# Antibody Fv variants at a charged and apolar site on CobE

The site considered on the cobalamin biosynthesis protein CobE posed a problem of mixed chemistry. Charged side chains, which are costly to remove from water, lay beside apolar ones that favor burial, and an antibody Fv had to accommodate both. All structures and outcomes here were computed with a predictive model rather than measured, and real binding may differ.

Target sequence: MTEISTAPTLVVGLGCQRGCPVSTLRALLDQALQAHQIELREIKALASIDLKREEPGLIELAEQLALPLMYFSSEQLAGYQPQLTHHSDIAFERTGCYGVAESAALALAEQLTQAPAKLLISRQKYAQATLALACAA

Starting design: VH: EVQLVQSGAEVKKPGSSVKVSCKASGYAALYYALHWVRQAPGQGLEWIGEIMPLFGITKYNQKFKDRATLTVDKSTSTAYMELSSLRSEDTAVYYCARPRKSGSPTRLEVWGQGTLVTVSS VL: DIQMTQSPSSVSASVGDRVTITCKASQSVGDYLAWYQQKPGKSPKLLIYKFSGRQSGVPSRFSDSGSGTDFTLTISSLQPEDFATYFCQQYFSSPYTFGGGTKVEIK

Structure prediction before any mutation:
């Protein structure tokens, strides 16, 4: 054991409409990180809902960033509903989840750390994309 | 291109364990889930589980969860599937498989050559 | 677990024939279905998946159709290299289950 980490684990949750371009996702990510003074190298992973497994924009973004992209089922994300700052009835109708970006970020942060997560960046929206960032210690 | 190279064939007795290795080539081997699938002689394919190598996060077919263990040695980019309490019906070819770069994480686009495990008394 | 029922289990066909293989899921898998080809002694090879995807080098005579629970792989004009066993797989939810296979044999 050569390191002791006290820095929180930072993960990004992403939602998108069908066919969302990678450029839209990247622009949203870059804007959100810049606004919160977070460097890209601090991000450990990306998350989304498993219904988006075939979205080329998400896949390409993960490849551009050299980050793992982790997926969660609507059932896995449903437990995070009380922690959401934004609720979308349309997202729920289409996915079973009221807030994919926020829920996925929280779920992944908890999975990686086994500790309670919180939103550091609540849902941000740009065109066809949504983003949130969660942390856990 | 990504290549997956598996360890050689094994003959085992009932009640023992087997550990099959799968070495991945390529810079991004740690970022994609690695899946394990088996095929009994003359039979279909059966998904055993997957591991996300970077974090060691595993997901198992419930049928195998008490007997299968998936691990990764990140320094060598080598994944392992260990199956314990072997029975004759575990005789199969065991494959590792993963998505291609820029592919869906659950489509099995690249396959190892397979490892025959024979369980006989 | 989602069960995948594949039919027929085998088919005897001649070069040039149209071959149709069906796959039925025990519950909806949306569009998350893939088709694999396997020749004797070889690893499976991904052919086609529902998100307009085709592996490099897969001929256009292979096509798929269906959504939800009922899926079809069609070989429009069978070629000598197409004699193999074909499997469907759902990748909607784990465990990612396969159909029982369809062996396409020379008549």
């Amino acid at each position: 054991m050569t390191e002791i980490s006290t820095a929180p684990t930072l993960v990004v949750g992403l939602g998108c409409q069908r066919g969302c371009p990678v450029s839209t996702l990247r622009a949203l990510l870059d804007q959100a990180l810049q606004a919160h003074q977070i460097e890209l190298r601090e991000i450990k992973a990306l998350a989304s809902i498993d219904l988006k497994r075939e979205e080329p924009g998400l896949i390409e973004l993960a490849e551009q960033l050299a980050l793992p992209l982790m997926y969660f089922s609507s059932e896995q994300l449903a437990g995070y509903q009380p922690q959401l700052t934004h609720h979308s009835d349309i997202a729920f109708e289409r996915t079973g989840c009221y807030g994919v970006a926020e829920s996925a970020a929280l779920a992944l942060a908890e999975q990686l750390t086994q500790a309670p997560a919180k939103l550091l960046i609540s849902r941000q929206k740009y065109a066809q994309a949504t983003l949130a960032l969660a942390c856990a210690a | 291109e990504v290549q997956l190279v598996q360890s050689g064939a094994e003959v085992k007795k009932p009640g023992s364990s087997v550990k099959v290795s799968c070495k991945a080539s390529g810079y991004a081997a740690l970022y994609y889930a690695l899946h394990w699938v088996r095929q009994a002689p003359g039979q279909g394919l059966e998904w055993i589980g997957e591991i996300m190598p970077l974090f060691g996060i595993t997901k198992y077919n419930q049928k195998f969860k008490d007997r299968a263990t998936l691990t990764v040695d990140k320094s060598t980019s080598t994944a392992y599937m260990e199956l314990s309490s072997l029975r004759s019906e575990d005789t199969a070819v065991y494959y590792c498989a993963r998505p291609r770069k820029s592919g869906s994480p659950t489509r099995l686009e690249v396959w190892g050559q397979g490892t025959l495990v024979t369980v006989s008394s | 677990d989602i069960q995948m029922t594949q039919s027929p289990s085998s088919v005897s066909a001649s070069v040039g024939d149209r071959v149709t293989i069906t796959c039925k899921a025990s519950q909806s898998v949306g569009d998350y279905l893939a088709w694999y080809q396997q020749k004797p002694g070889k690893s499976p090879k991904l052919l086609i998946y529902k998100f307009s995807g085709r592996q490099s080098g897969v001929p256009s005579r292979f096509s798929d159709s269906g959504s939800g629970t009922d899926f079809t792989l069609t070989i429009s004009s069978l070629q000598p290299e197409d004699f193999a066993t074909y499997f469907c797989q759902q990748y909607f939810s784990s465990p990612y289950t396969f159909g029982g296979g369809t062996k396409v044999e020379i008549k």

Binder residues are marked HC (heavy chain) or LC (light chain) and numbered sequentially along each chain; unmarked residues belong to CobE. In each trial, a script edited the template, meaning the best design so far.

## HC CDR3 and the charged surface

Trial 1 changed HC Lys101 to Glu in CDR3, where the lysine had rested against the helical residue Glu63. Binding after this edit was predicted to be much weaker. No reliable pose emerged, but repulsion between the new carboxylate and Glu63 was a likely cause.

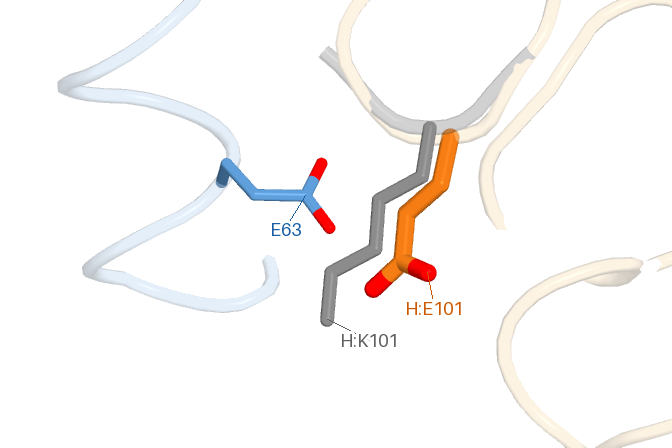
HC Lys101 to Glu near Glu63, overlaid on the template pose, with the old side chain gray, the new one orange and target residues blue. These views use one predicted model apiece and draw its polar contacts as dashes; a bond that most other predictions lack is treated as absent in the text.

Trial 2 combined HC Tyr32 to Leu in CDR1 with LC Tyr91 to Arg in CDR3. The first tyrosine had hydrogen-bonded to Glu63, and the second to Glu54 and, through its backbone, Arg53. Checked in silico, the pair looked like a major downgrade. The complex could not be modelled with confidence. Lost hydrogen bonds may have contributed, although neither edit could be singled out.

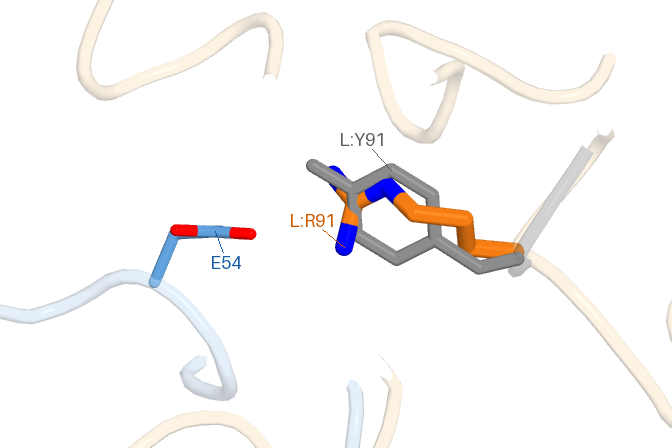
LC Tyr91 to Arg near Glu54, overlaid on the template pose.

Trial 3 changed HC Ser102 to Pro and HC Arg107 to Lys. The serine had grazed Ile59 and Glu63, while the arginine had formed a salt bridge with Glu54. In the model, these edits rendered the binder far less sticky toward the target. Its placement became uncertain. Charge was conserved, so a restricted backbone or the shorter reach of lysine may have been responsible.

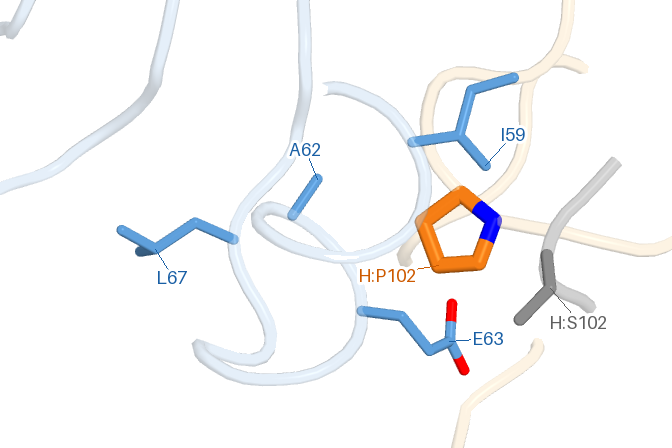
HC Ser102 to Pro, overlaid on the template pose, with Ile59, Ala62, Glu63 and Leu67.

Trial 4 paired HC Pro105 to Ala with LC Tyr96 to Gly, one in each CDR3. The proline had lain against Tyr71, whereas LC Tyr96 had no persistent target contact. Predicted binding after these edits was much weaker. No dependable pose was obtained. Both edits added backbone freedom, which could have loosened the loops.

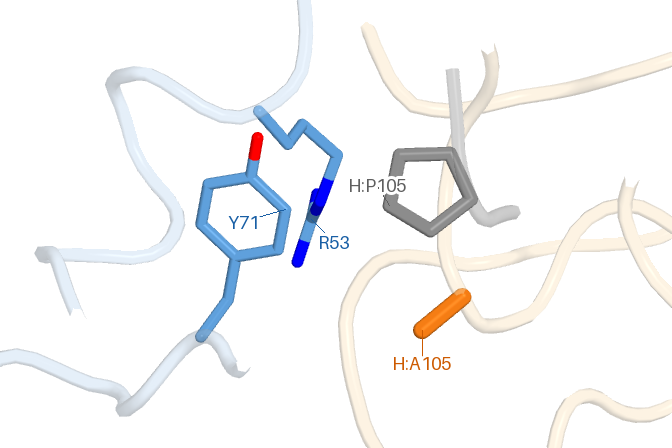
HC Pro105 to Ala with Arg53 and Tyr71.

Trial 5 changed HC Arg107 to Pro, replacing the salt-bridge partner of Glu54. On computational assessment, this looked like a severe downgrade. The binding mode was unresolved. Proline removed a positive charge and also constrained the backbone, so the loss could have reflected loop distortion as well as electrostatics.

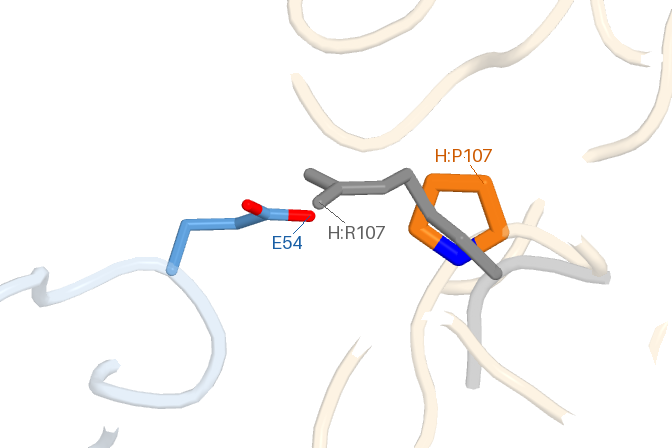
HC Arg107 to Pro near Glu54, overlaid on the template pose.

## LC CDR3 beside Arg53

Trial 6 changed LC Phe92 to Val, at a position whose backbone had hydrogen-bonded to Arg53. The edit was predicted to leave the binder less sticky toward CobE, and the starting design remained the template. New contacts could not be assigned reliably. Valine offered the same backbone groups, which suggested that the aromatic side chain had helped position them.

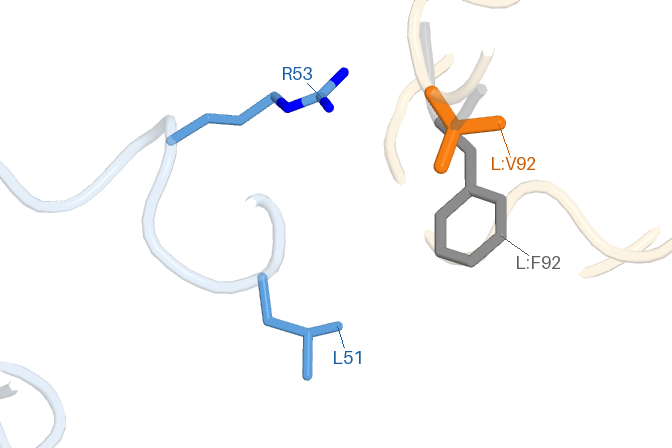
LC Phe92 to Val with Leu51 and Arg53.

## The HC loops along Ala66 to Met70

Trial 7 changed HC Ser102 to Ile, where the serine had made only glancing contact with Ile59 and Glu63. Binding after this edit was computed to be much stronger, and the variant became the template. The isoleucine packed against Ala66 and Pro68, and its backbone hydrogen-bonded to Glu63. Covering this apolar loop with a larger hydrocarbon side chain probably helped seat HC CDR3.

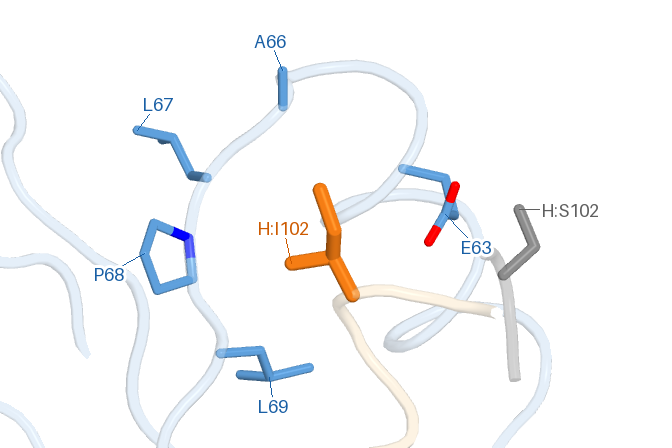
HC Ser102 to Ile with Glu63, Ala66, Leu67, Pro68 and Leu69, the earlier binder overlaid on the new pose.

Trial 8 combined HC Ala33 to Met in CDR1 with HC Glu109 to Ala in CDR3. Neither original residue had touched CobE consistently. Checked in silico, the pair looked like an upgrade, and both edits were carried forward. The methionine reached Met70 on a target strand, while HC Ala109 made no lasting contact. HC Tyr31 gained contact with Leu67, and HC Ile102 lost contact with Pro68. Added apolar packing or reduced negative charge facing an acidic site could each have helped.

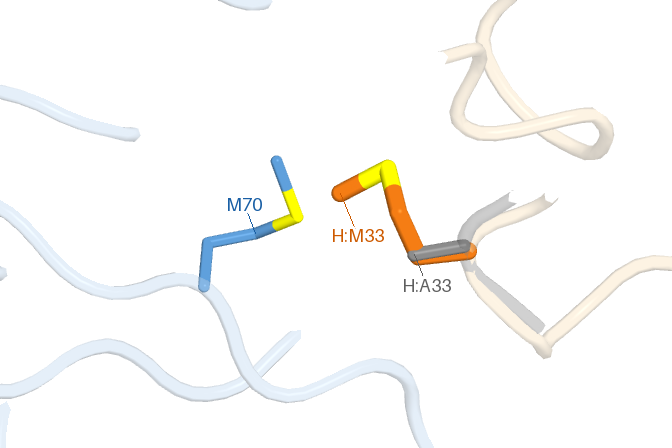
HC Ala33 to Met with Met70.

Trial 9 changed HC Tyr31 to Lys, HC Leu54 to Tyr and LC Phe92 to Tyr. HC Tyr31 in CDR1 had covered Ala66, Leu67 and Pro68, HC Leu54 in CDR2 had touched Pro68, and the LC Phe92 backbone had bonded to Arg53. Together, the edits rendered the modelled binder stickier toward the target, and all three entered the template.

HC Lys31 hydrogen-bonded to the Ala66 backbone and lay against Pro68, HC Tyr54 only brushed Lys44 and Pro68, and LC Tyr92 kept the bond to Arg53. Elsewhere, HC Tyr27 met Ala66, and LC Tyr32 lost its hydrogen bond to the Leu51 backbone. Lysine, with an apolar stem and a polar tip, may have suited the exposed target loop, but its contribution was not isolated.

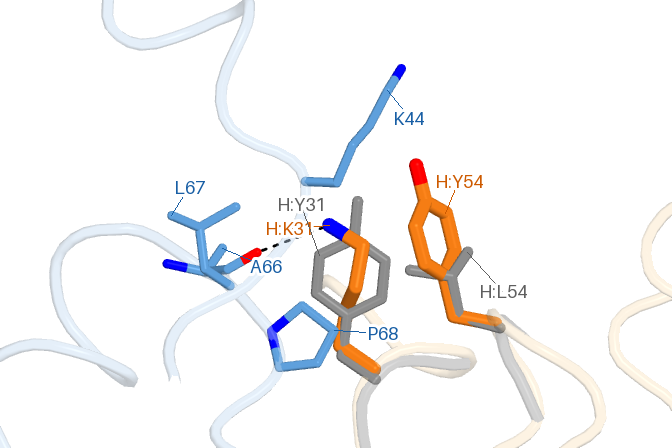
HC Tyr31 to Lys and HC Leu54 to Tyr with Lys44, Ala66, Leu67 and Pro68.

## Both CDR3 loops around Glu54 and the adjoining helix

Trial 10 changed LC Tyr91 to Asn. The tyrosine had hydrogen-bonded to Glu54 through its side chain and to Arg53 through its backbone. By computation, the edit looked like a downgrade. Asparagine made neither bond and merely skimmed Arg53. HC Pro105 shifted from Glu54 to Tyr71, HC Ile57 reached Met70, and LC Tyr49 bonded to Glu54. These contacts apparently did not compensate for the looser hold on Arg53.

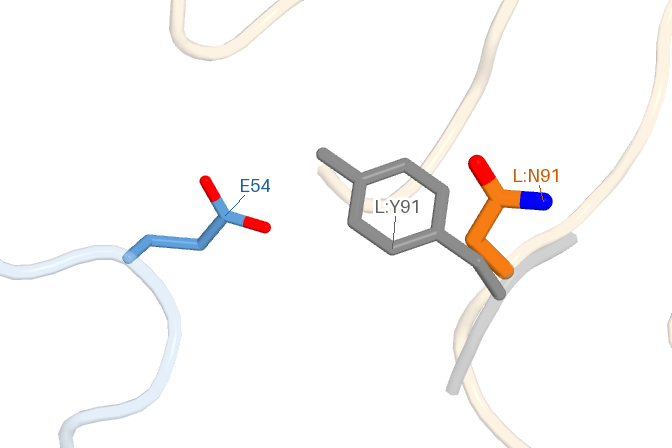
LC Tyr91 to Asn with Glu54.

Trial 11 changed HC Lys31 to Val, HC Ile102 to Val and LC Tyr91 to Ala. The lysine had engaged Ala66 and Pro68, the isoleucine Glu63 and Ala66, and the tyrosine Arg53 and Glu54. The combination was predicted to make the binder far less sticky. HC Val31 retained only Pro68, while HC Val102 kept the Glu63 bond and touched Ala62 and Pro68. LC Ala91 scarcely reached Arg53, although LC Tyr49 engaged Glu54. Withdrawal from Ala66, which HC Tyr27 also left, and loss of the Arg53 bond were both plausible causes.

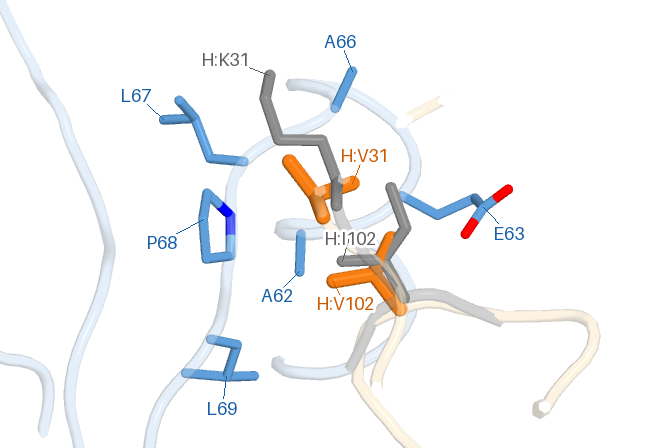
HC Ile102 to Val and HC Lys31 to Val with Ala62, Glu63, Ala66, Leu67, Pro68 and Leu69.

Trial 12 changed HC Ile102 to Gly, HC Gly103 to Phe and HC Pro105 to Gln. The isoleucine had contacted Glu63 and Ala66, the glycine backbone had hydrogen-bonded to Tyr71, and the proline had rested on Arg53 and Glu54. Binding after these edits was expected to be much weaker. HC Gly102 kept only the Glu63 bond, and HC Phe103 and HC Gln105 made marginal contact with Ile59 and Leu69, respectively. HC Lys101 lost its Ile59 contact and its salt bridge with Glu60. Despite new hydrogen bonds elsewhere, redistributing bulk and flexibility probably spoiled the fit of the loop.

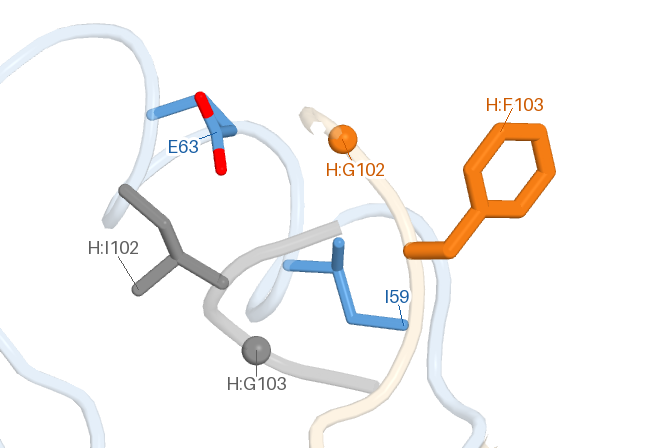
HC Ile102 to Gly and HC Gly103 to Phe with Ile59 and Glu63, the template overlaid on the new pose.

Trial 13 changed HC Ser104 to Gly, where the serine had lightly touched Ile59. Checked in silico, the edit looked like a wash, and the template was retained. Glycine made similarly faint contact, suggesting that the hydroxyl had contributed little.

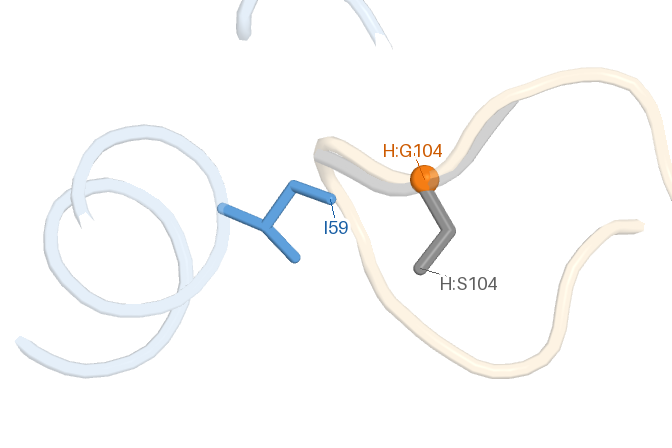
HC Ser104 to Gly with Ile59.

Trial 14 changed LC Tyr91 to Val, again replacing a hydrogen-bond partner of Arg53 and Glu54. In the prediction, this left the binder about as sticky as before, and the template was unchanged. Valine kept the backbone bond to Arg53 but made none to Glu54. The HC Arg107 salt bridge and the HC Pro105 contacts also disappeared, while HC Tyr54 and HC Ile102 gained packing against Pro68, and HC Ser104 against Ile59. Comparison with asparagine suggested that the Arg53 bond mattered more here than the Glu54 bond.

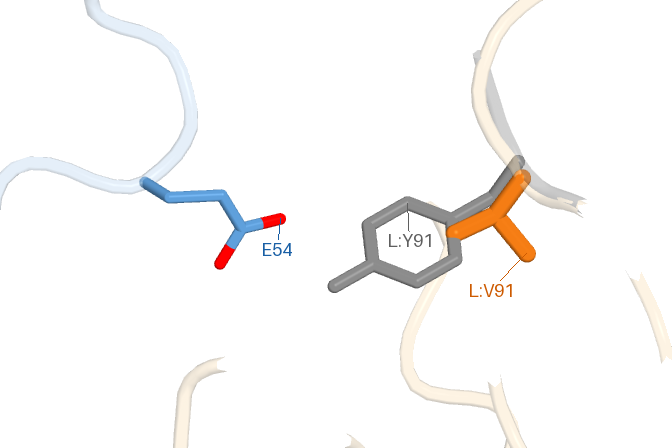
LC Tyr91 to Val with Glu54.

## The interface as a whole

The best design came from trial 9 and was predicted to bind far better than the start. It carried HC Tyr31 to Lys, HC Ala33 to Met, HC Leu54 to Tyr, HC Ser102 to Ile, HC Glu109 to Ala and LC Phe92 to Tyr.

Final design: VH: EVQLVQSGAEVKKPGSSVKVSCKASGYAALKYMLHWVRQAPGQGLEWIGEIMPYFGITKYNQKFKDRATLTVDKSTSTAYMELSSLRSEDTAVYYCARPRKIGSPTRLAVWGQGTLVTVSS VL: DIQMTQSPSSVSASVGDRVTITCKASQSVGDYLAWYQQKPGKSPKLLIYKFSGRQSGVPSRFSDSGSGTDFTLTISSLQPEDFATYFCQQYYSSPYTFGGGTKVEIK

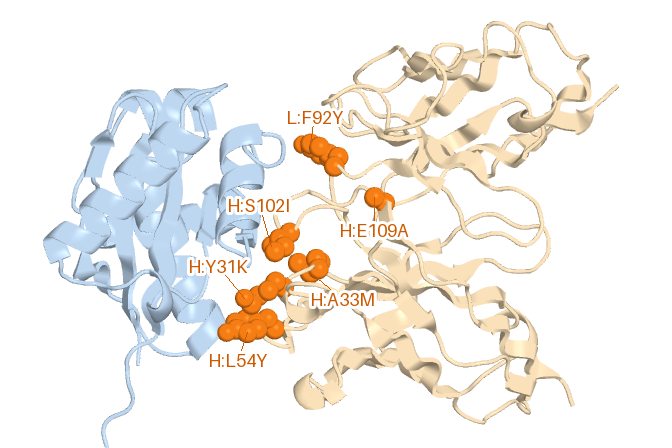
The final complex, with CobE pale blue, the binder pale orange and side chains differing from the start shown as orange spheres.

The predictions favored apolar coverage of Ala66, Pro68 and Met70. HC Ile102 had the clearest support, whereas HC Met33 and HC Lys31 were favored only within combinations. HC Met52, HC Phe55 and HC Ile57 supplied further packing but were never varied.

At the charged surface, the predictions favored a positive HC Lys101 near Glu60 and Glu63, and backbone bonds to Arg53 from LC positions 91 (Tyr or Val) and 92 (an aromatic residue). The best design also kept HC Gly103 against Tyr71, and HC Pro105 and HC Arg107 against Glu54, while HC position 104 tolerated Ser or Gly. The predictions disfavored Glu at HC 101, Pro at HC 107, Asn at LC 91, Val at LC 92 and extensive reshaping of HC CDR3.